Side-chain preferences of an antibody Fv modelled against a DUF771 domain-containing protein

The starting design is an antibody Fv that lays its heavy-chain CDR-H3 across a loop and the neighbouring strands of its target, a DUF771 domain-containing protein, while CDR-H1 and CDR-L3 meet helices on either side. All structures and binding effects described here are predicted by computation, and none has been measured.

Target sequence: MSQTLTVTIPDTHVLIPKVELEKLISKTLPVTWTMEDLIQESKLSRYLIFKRILEVPRFNKYLKENGIWFEGQGGSSSHYFDAELMRKFLKDYKKEIYNG

Starting design: VH: EVQLLESGGGLVQPGGSLRLSCAASGFLFGYFYMSWVRQAPGKGLEWVSSINPQGNLTYYADSVKGRFTISRDNSKNTLYLQMNSLRAEDTAVYYCARINAMRRHYMMYMAVWGQGTTVTVSS VL: QAVLTQPASLSASPGASASLTCTLRSGFNVGDYNIYWYQQKPGSPPQYLLRYKSDSDKQQGSGVPSRFSGSKDASANAGILLISGLQSEDEADYYCMIVDLMVLVFGGGTKLTVL

Predicted structure:
């Protein structure tokens, strides 16, 4: 005795694995930079990024309040940045970051 | 400071309509996913709807699909919820929330919340 | 149709630890999801506490004390919020949440009483 459910998929629809749908949906989320991406995009060393940006109190506050900088915890000291907002930050504060 | 201030709540009869507003300040509003979350009296939190920064991708809980419309006006830093065909079970405090979203780790969470506005649907 | 189930209430003594569970409906694997936690005190909106995916993939909310931590119990298909060194201000409602294909799902909430 077989217990099978049969459904018809309309021509306007397809079945895909949930994992593949999640990958497509994730592309609608904001692009993320790692610290290595920030180093390459800013042309600043990790040391200078900390000294001139992350350790500056007003910038620290700005970046965290606007959800630009995410610190990972646990076994990794990972740093993540919203790419679009971090690029805007580097542009808006260029004088303070690069000319000091 | 980062702030979200909801308004537009009130008493409405079943089948009626109401439009909620959420005024945002202290952050770059046009860059954030936003959401509405509601809480019925004495009950838990229920996600209602979310909208992307551009306002062209919207998401709804099944309980409100077809009746509620989320929208935003980035020039006014304001989020909206148009609620139509209201039912008694829509009675709740409605919170506006800013979503922190990140493609890496597939993250989405409500980082900043307003104080809420109360909607009562009663005869 | 993901569903998160939390016990309605939990009591613990000051200085002790509380372990709040958030059970994901069968058919969904808790290992696949970020588990988010929120605290809500009476008369106030919720506050974000933390996210836990794994020990190498987790995040503490801004200003949230380290005595709050997340974990998972794979055999129970559950997320866990651990609050150590309980203080009276930890008395609150606690909600877990997941994101499933842009649908945000909350648990029913647990009222933690510190006696």
């Amino acid at each position: 005795m077989s217990q099978t459910l049969t459904v018809t998929i309309p021509d306007t629809h397809v079945l895909i694995p949930k994992v593949e749908l999640e990958k497509l949906i994730s592309k609608t989320l904001p692009v993320t930079w790692t610290m290595e991406d920030l180093i390459q995009e800013s042309k600043l060393s990790r040391y200078l990024i900390f000294k001139r940006i992350l350790e500056v109190p007003r910038f620290n506050k700005y970046l965290k309040e606007n959800g630009i900088w995410f610190e990972g915890q646990g076994g990794s000291s990972s740093h993540y940045f919203d790419a679009e907002l971090m690029r805007k930050f580097l542009k808006d504060y260029k004088k303070e970051i690069y000319n000091g | 400071e980062v702030q979200l201030l909801e308004s537009g709540g009130g008493l409405v009869q079943p089948g009626g309509s109401l439009r909620l507003s959420c005024a945002a300040s202290g952050f770059l509003f046009g860059y954030f996913y936003m959401s509405w979350v509601r809480q019925a009296p004495g009950k838990g939190l229920e996600w209602v709807s979310s909208i992307n920064p551009q306002g062209n991708l919207t998401y709804y809980a099944d309980s409100v699909k077809g009746r509620f419309t989320i929208s935003r006006d980035n020039s006014k830093n304001t989020l909206y919820l148009q609620m139509n065909s209201l039912r008694a079970e829509d009675t709740a405090v409605y919170y506006c929330a800013r979503i922190n979203a990140m493609r890496r780790h597939y993250m989405m969470y409500m980082a900043v919340w307003g104080q809420g506005t109360t909607v009562t649907v009663s005869s | 149709q993901a569903v998160l189930t939390q016990p309605a209430s939990l009591s613990a003594s000051p200085g002790a630890s509380a372990s709040l569970t958030c059970t994901l409906r069968s058919g969904f694997n808790v290992g696949d999801y970020n588990i988010y936690w929120y605290q809500q005190k009476p008369g106030s909106p919720p506050q974000y506490l933390l996210r836990y995916k794994s020990d190498s993939d987790k995040q503490q909310g801004s200003g949230v004390p380290s005595r709050f931590s997340g974990s998972k119990d794979a055999s129970a298909n559950a997320g866990i919020l651990l609050i150590s060194g309980l203080q009276s201000e930890d008395e609150a409602d606690y909600y877990c949440m997941i994101v499933d294909l842009m649908v945000l799902v909350f648990g029913g909430g647990t009222k933690l009483t510190v006696l």

Numbering is sequential along each chain and follows no antibody scheme. Binder residues are marked heavy or light, and all others belong to the target. At the centre, heavy Arg103 hydrogen-bonds to the backbone of Ser26, Lys27 and Leu29, while heavy Met102 lies against Thr32, Phe70 and Tyr80. On one flank CDR-H1 reaches Asn66 and the helix bearing Leu85, and on the other light Leu101 rests along the helix from Lys18 to Ile25. Each mutant is made from, and compared with, the best design so far, called the template.

For this binder, heavy M107F is predicted to hinder binding. Both side chains at this CDR-H3 position touch target Phe70, so the ring finds no new partner. Elsewhere heavy Tyr33 gains a hydrogen bond to Thr28, while heavy Met108 leaves Leu29. The rigid ring may fit less easily than flexible methionine, and the starting design remains the template.

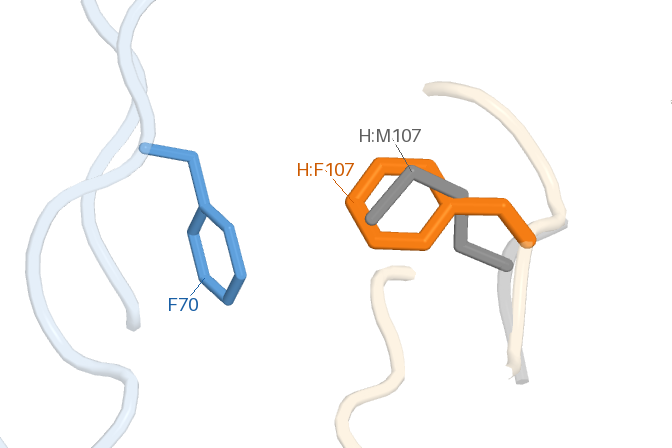
Heavy M107F beside target Phe70, with the old side chain in gray, the new one in orange and the target in blue. Dashes in these pictures mark polar contacts in a single prediction; only those that persist from model to model count as bonds in the text.

For the mutant combining heavy Y31Q and light D100Y, modelled binding to the target deteriorates. In CDR-H1, heavy Tyr31 spans Glu84, Leu85 and Lys88, whereas glutamine reaches only Leu85. In CDR-L3, tyrosine replaces the salt bridge from light Asp100 to Lys18 with a neutral hydrogen bond and some packing, and light Tyr33 and light Leu101 both let go of that lysine. Either change could be responsible, and neither is kept.

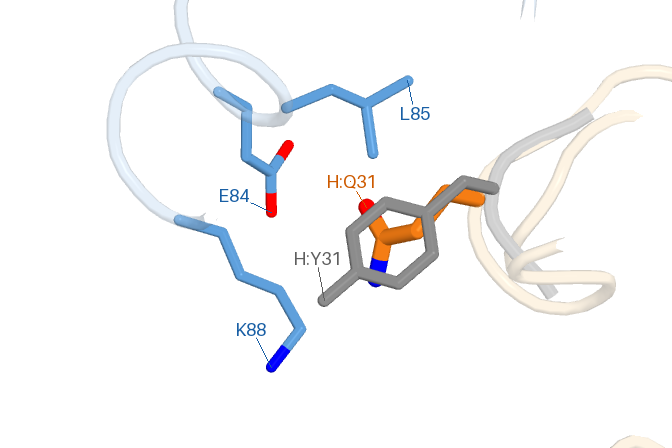
Heavy Y31Q with target Glu84, Leu85 and Lys88.

When introduced together, heavy L28R and heavy Y31W are expected to impair binding. Arginine keeps the main-chain hydrogen bond to Asn66 but loses the leucine's contact with Lys88, and tryptophan, despite its size, touches only Leu85. Both CDR-H1 positions thus give up Lys88, a plausible cost that cannot be divided between them. The template stands.

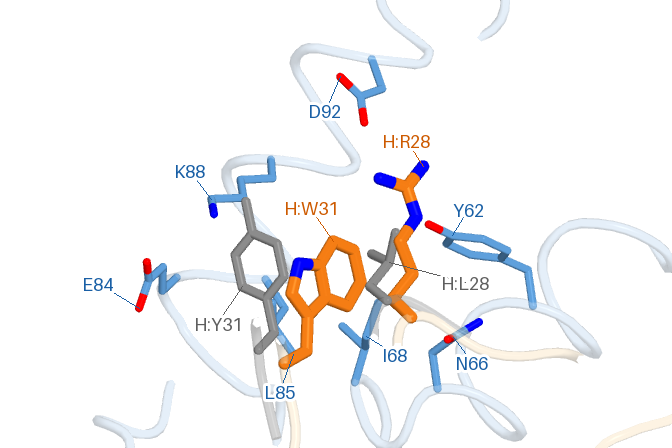
Heavy L28R and Y31W among target residues including Asn66, Glu84, Leu85 and Lys88.

In terms of predicted binding, heavy L57P with heavy R98F is a large step backward from the template. Heavy Leu57 in CDR-H2 normally leans on Thr28, and heavy Arg98 at the base of CDR-H3 hydrogen-bonds to the backbone of Glu65. The mutant cannot be placed reliably on the target, so its contacts are unknown. Phenylalanine cannot donate that bond and proline may distort its loop, but the pair does not separate these possibilities.

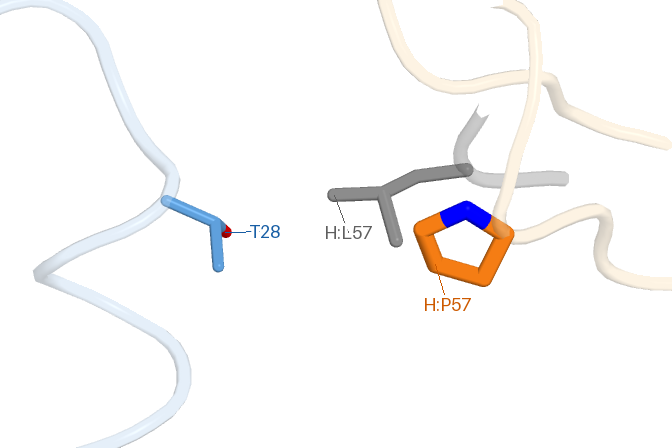
Heavy L57P near target Thr28, with the mutant laid onto the template's pose.

In the heavy H105Q mutant, the computed interaction with the target is essentially preserved. The CDR-H3 histidine sits against Tyr80, which glutamine only grazes. The histidine's contact therefore seems to contribute little, and with no gain the template is unchanged.

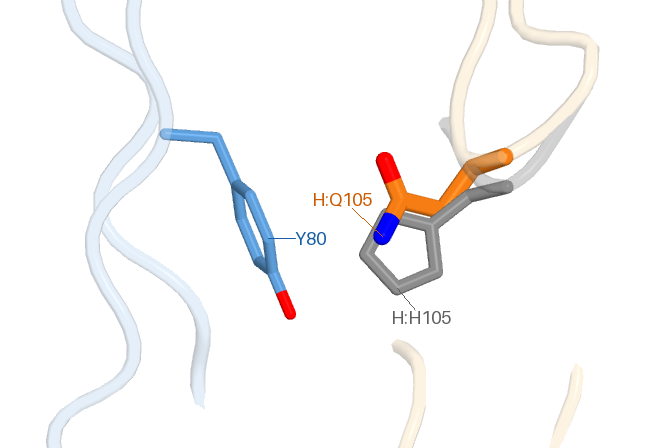
Heavy H105Q beside target Tyr80.

When heavy R98Y is applied, the modelled association with the target weakens sharply. No dependable pose emerges, and here the replacement of arginine is enough on its own. Its slender, positively charged side chain probably reaches the backbone of Glu65 in a way that neither aromatic ring can, and it may also support the base of CDR-H3. Arginine stays.

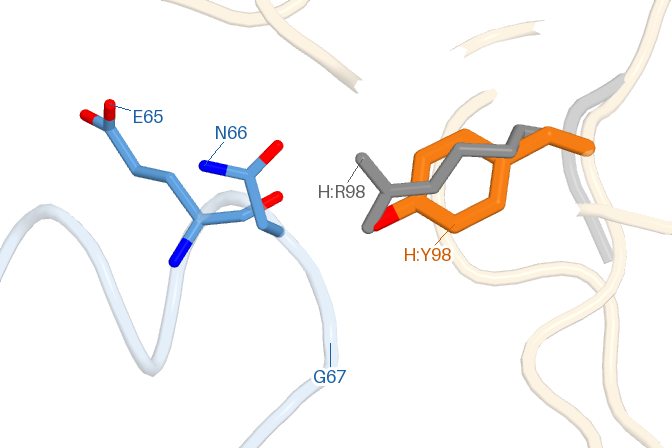
Heavy R98Y laid onto the template's pose, with target Glu65, Asn66 and Gly67.

For this binder, heavy A101Q is predicted to hinder binding severely. The alanine's methyl group in CDR-H3 meets Pro30 in the target's central loop, and with glutamine the complex has no trustworthy arrangement. A long polar side chain may be hard to accommodate against this nonpolar surface, and the change is dropped.

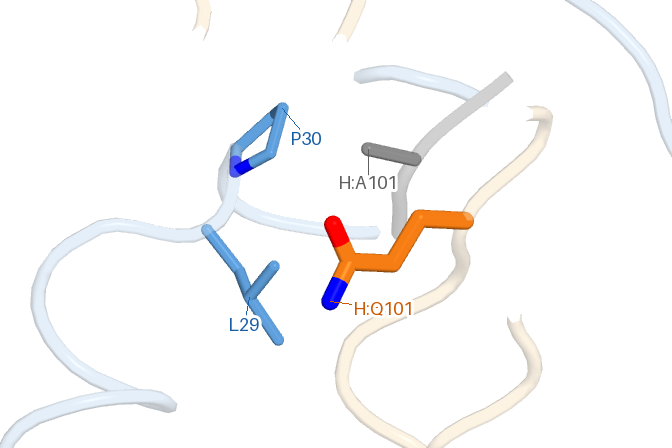
Heavy A101Q with target Leu29 and Pro30.

For the heavy L28V mutant, binding is expected to deteriorate. Valine still touches Lys88, but the main-chain hydrogen bond to Asn66 disappears, perhaps because branching close to the backbone shifts CDR-H1. Heavy His105 also leaves Tyr80. New contacts from heavy Arg98 to Asn66 and from light Gln59 to Phe70 apparently do not compensate, so leucine is retained.

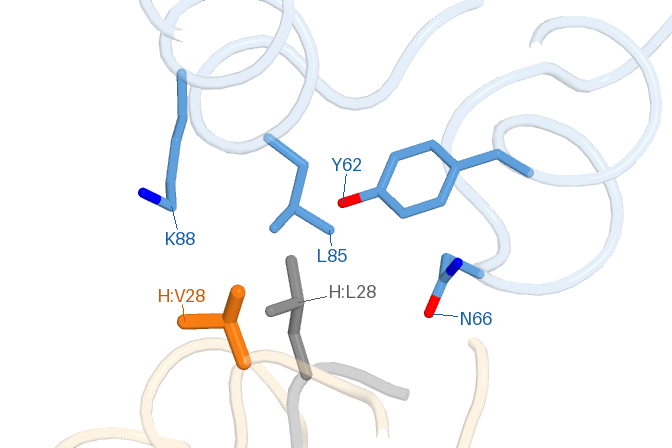
Heavy L28V with target Tyr62, Asn66, Leu85 and Lys88.

When introduced into this binder, light D100H impairs predicted binding. The aspartate pairs with Lys18 while lying near the like charge of Glu22, whereas histidine makes no lasting target contact. Light Tyr33 and light Leu101 also lose Lys18, although heavy Arg104 picks up Thr34. The salt bridge seems worth more than relief from the nearby repulsion.

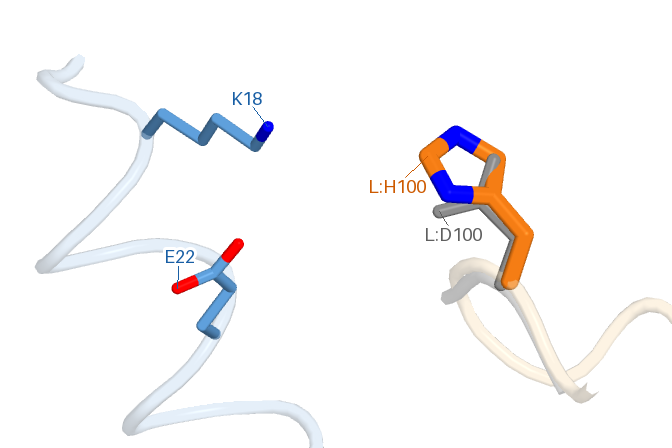
Light D100H with target Lys18 and Glu22.

In terms of computed binding, light D100W is a step backward from the template. Tryptophan finds no stable partner, light Leu101 parts from Lys18, and heavy Arg104 loses its main-chain hydrogen bond to Thr32, while light Gln60 gains one to Gln73. Every replacement tried here removes the salt bridge, suggesting that charge matters more than bulk. The starting design is still the template.

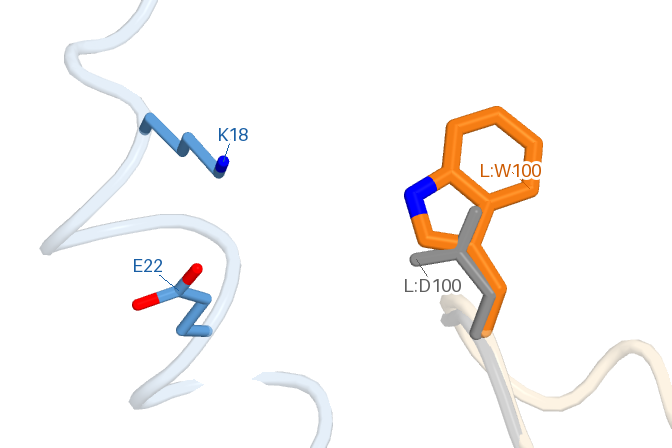
Light D100W with target Lys18 and Glu22.

In the heavy H105F mutant, the predicted interaction with the target is strengthened. Phenylalanine lies against Tyr80 as histidine does, so the contacts alone do not explain the gain. Since polar glutamine and histidine perform alike, a more hydrophobic ring may simply suit the tyrosine better. This mutant becomes the template.

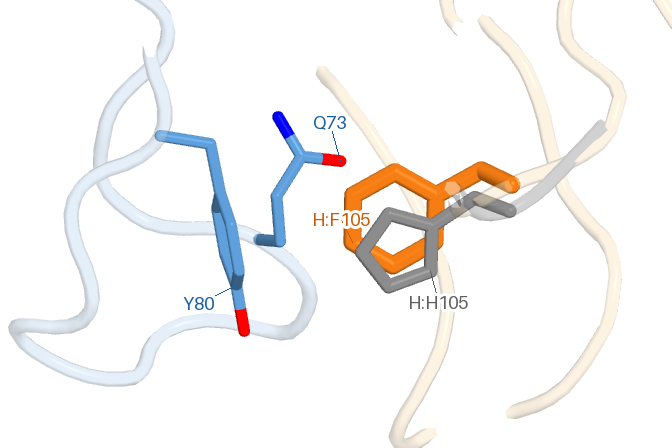
Heavy H105F with target Gln73 and Tyr80.

When heavy Y109N and light F28I are applied together, binding is expected to weaken greatly. In the template, heavy Tyr109 in CDR-H3 only brushes Phe70, and light Phe28 in CDR-L1 is just as marginal against Lys18, yet the mutant cannot be positioned with confidence. Such faint contacts do not account for the loss. One or both rings may instead help to shape the binder's loops, and both are kept.

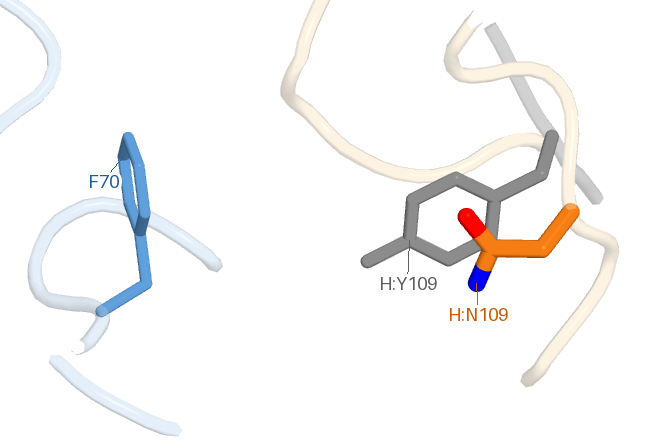
Heavy Y109N beside target Phe70.

For this binder, heavy F32E greatly hinders modelled binding. The CDR-H1 phenylalanine rests against Asn66 and Leu85 in the template, and the mutant has no reliable pose. Glutamate removes the ring and would bring negative charge close to backbone carbonyl oxygens around Asn66, a likely mismatch. It is not carried forward.

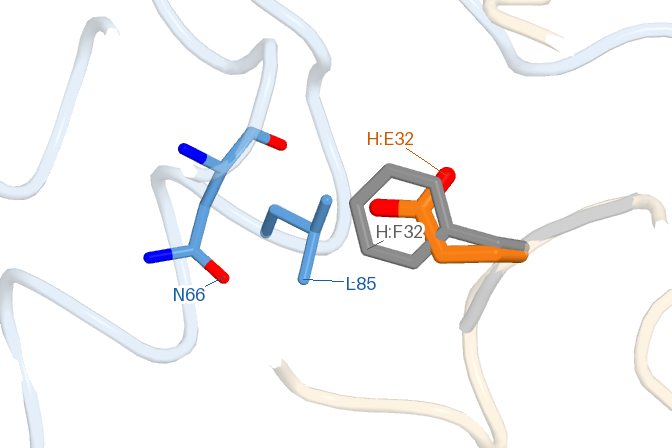
Heavy F32E laid onto the template's pose, with target Asn66 and Leu85.

For the heavy F32K mutant, binding to the target is predicted to improve. Lysine exchanges the ring's packing for hydrogen bonds to the backbone of Asn66 and Gly67, and heavy Val2 in the framework comes against Glu65. A target helix ends here, and the exposed carbonyls at such an end generally welcome a positively charged donor, which would also explain the result with glutamate. Heavy F32K joins heavy H105F in the template.

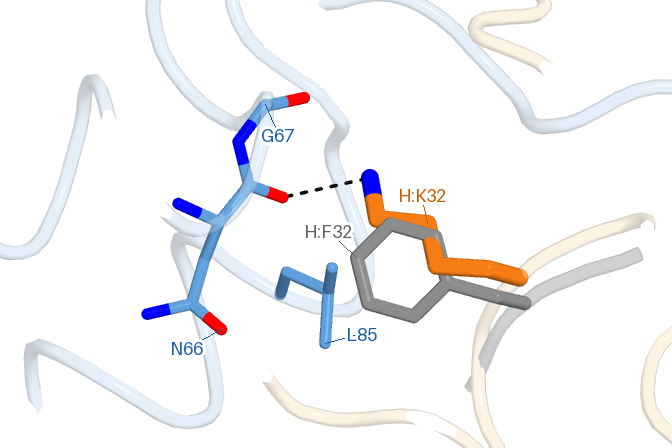
Heavy F32K with target Asn66, Gly67 and Leu85.

When introduced together, heavy Q54E and heavy N100D improve computed binding. Heavy position 54 in CDR-H2 has no persistent target contact before or after, and heavy position 100 in CDR-H3 touches Phe70 either way. Both changes turn an amide into an acid of similar shape, so an electrostatic effect is possible, but the contacts neither explain the gain nor assign it to one change. Both enter the template.

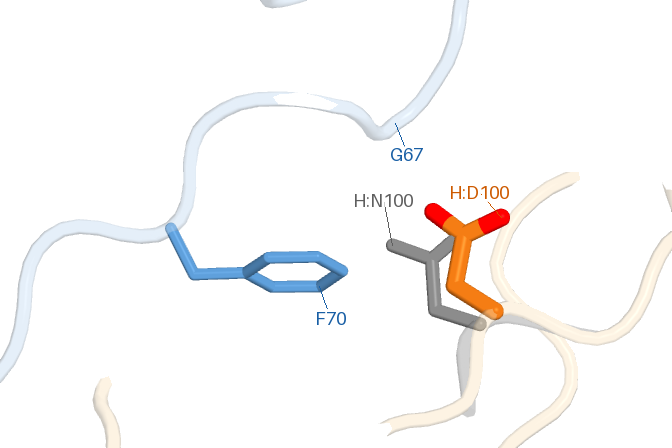
Heavy N100D with target Gly67 and Phe70.

In terms of predicted binding, heavy A101V is neither a clear gain nor a clear loss. Valine keeps Pro30 and adds Leu29, while heavy Tyr33 reaches Pro30, heavy Met108 reaches Leu29 and light Lys58 reaches Gly74. The site appears to tolerate a compact nonpolar group far better than glutamine, but the added contacts bring no evident benefit, and alanine stays.

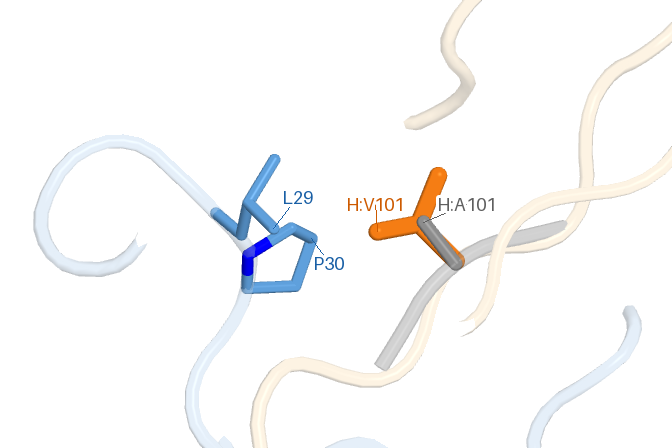
Heavy A101V with target Leu29 and Pro30.

In the heavy Y109V mutant, the modelled interaction is largely preserved. The tyrosine lies against Phe70 in this template, whereas valine does not hold any target contact, and heavy Met108 settles onto Leu29. The ring thus seems dispensable, so the earlier loss with heavy Y109N and light F28I may stem from asparagine in particular, from the light-chain change, or from both. The template is unchanged.

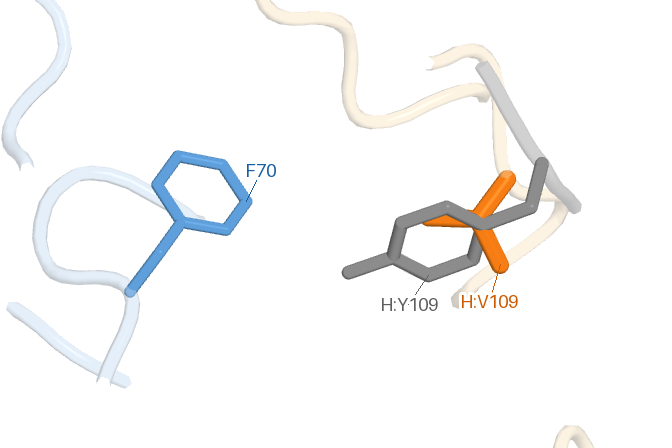
Heavy Y109V beside target Phe70.

The best design overall carries heavy F32K, Q54E, N100D and H105F, with the starting light chain. Its predicted binding is far better than that of the starting design, and its interface is modelled with confidence.

Final design: VH: EVQLLESGGGLVQPGGSLRLSCAASGFLFGYKYMSWVRQAPGKGLEWVSSINPEGNLTYYADSVKGRFTISRDNSKNTLYLQMNSLRAEDTAVYYCARIDAMRRFYMMYMAVWGQGTTVTVSS VL: QAVLTQPASLSASPGASASLTCTLRSGFNVGDYNIYWYQQKPGSPPQYLLRYKSDSDKQQGSGVPSRFSGSKDASANAGILLISGLQSEDEADYYCMIVDLMVLVFGGGTKLTVL

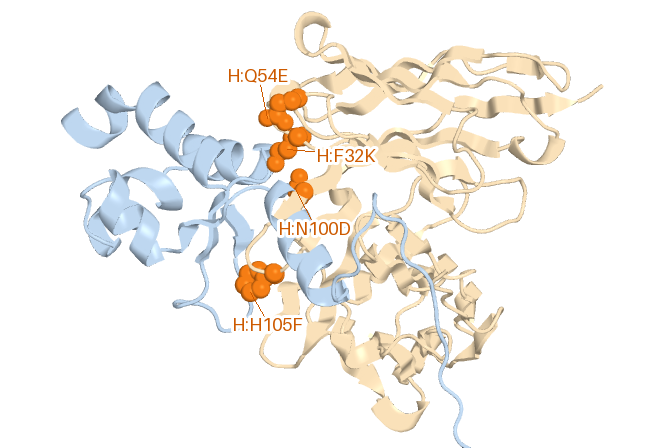
The whole final complex, with the target in pale blue, the binder in pale orange and the side chains that differ from the start as orange spheres.

The predictions favor a binder whose CDR-H3 follows the target backbone from Ser26 to Thr32 and covers Phe70 and Tyr80. Heavy Met102, heavy Arg103 and heavy Arg104 supply much of this contact, although no mutant tests them. Around them, the preferred side chains are a hydrophobic ring at heavy 105, methionine over phenylalanine at heavy 107, and a small nonpolar group at heavy 101, while heavy 109 accepts tyrosine or valine. Acids at heavy 54 and heavy 100 are favored as a pair, for reasons the contacts leave open.

On the flanks, the predictions favor positively charged donors, heavy Lys32 and heavy Arg98, for the target backbone from Glu65 to Gly67, and an acid, light Asp100, for target Lys18. They also favor keeping heavy Leu28 and heavy Tyr31 against the helix that bears Lys88. They argue against an acid at heavy 32, an aromatic ring at heavy 98, a long polar side chain at heavy 101, and trading the salt bridge at light 100 for bulk.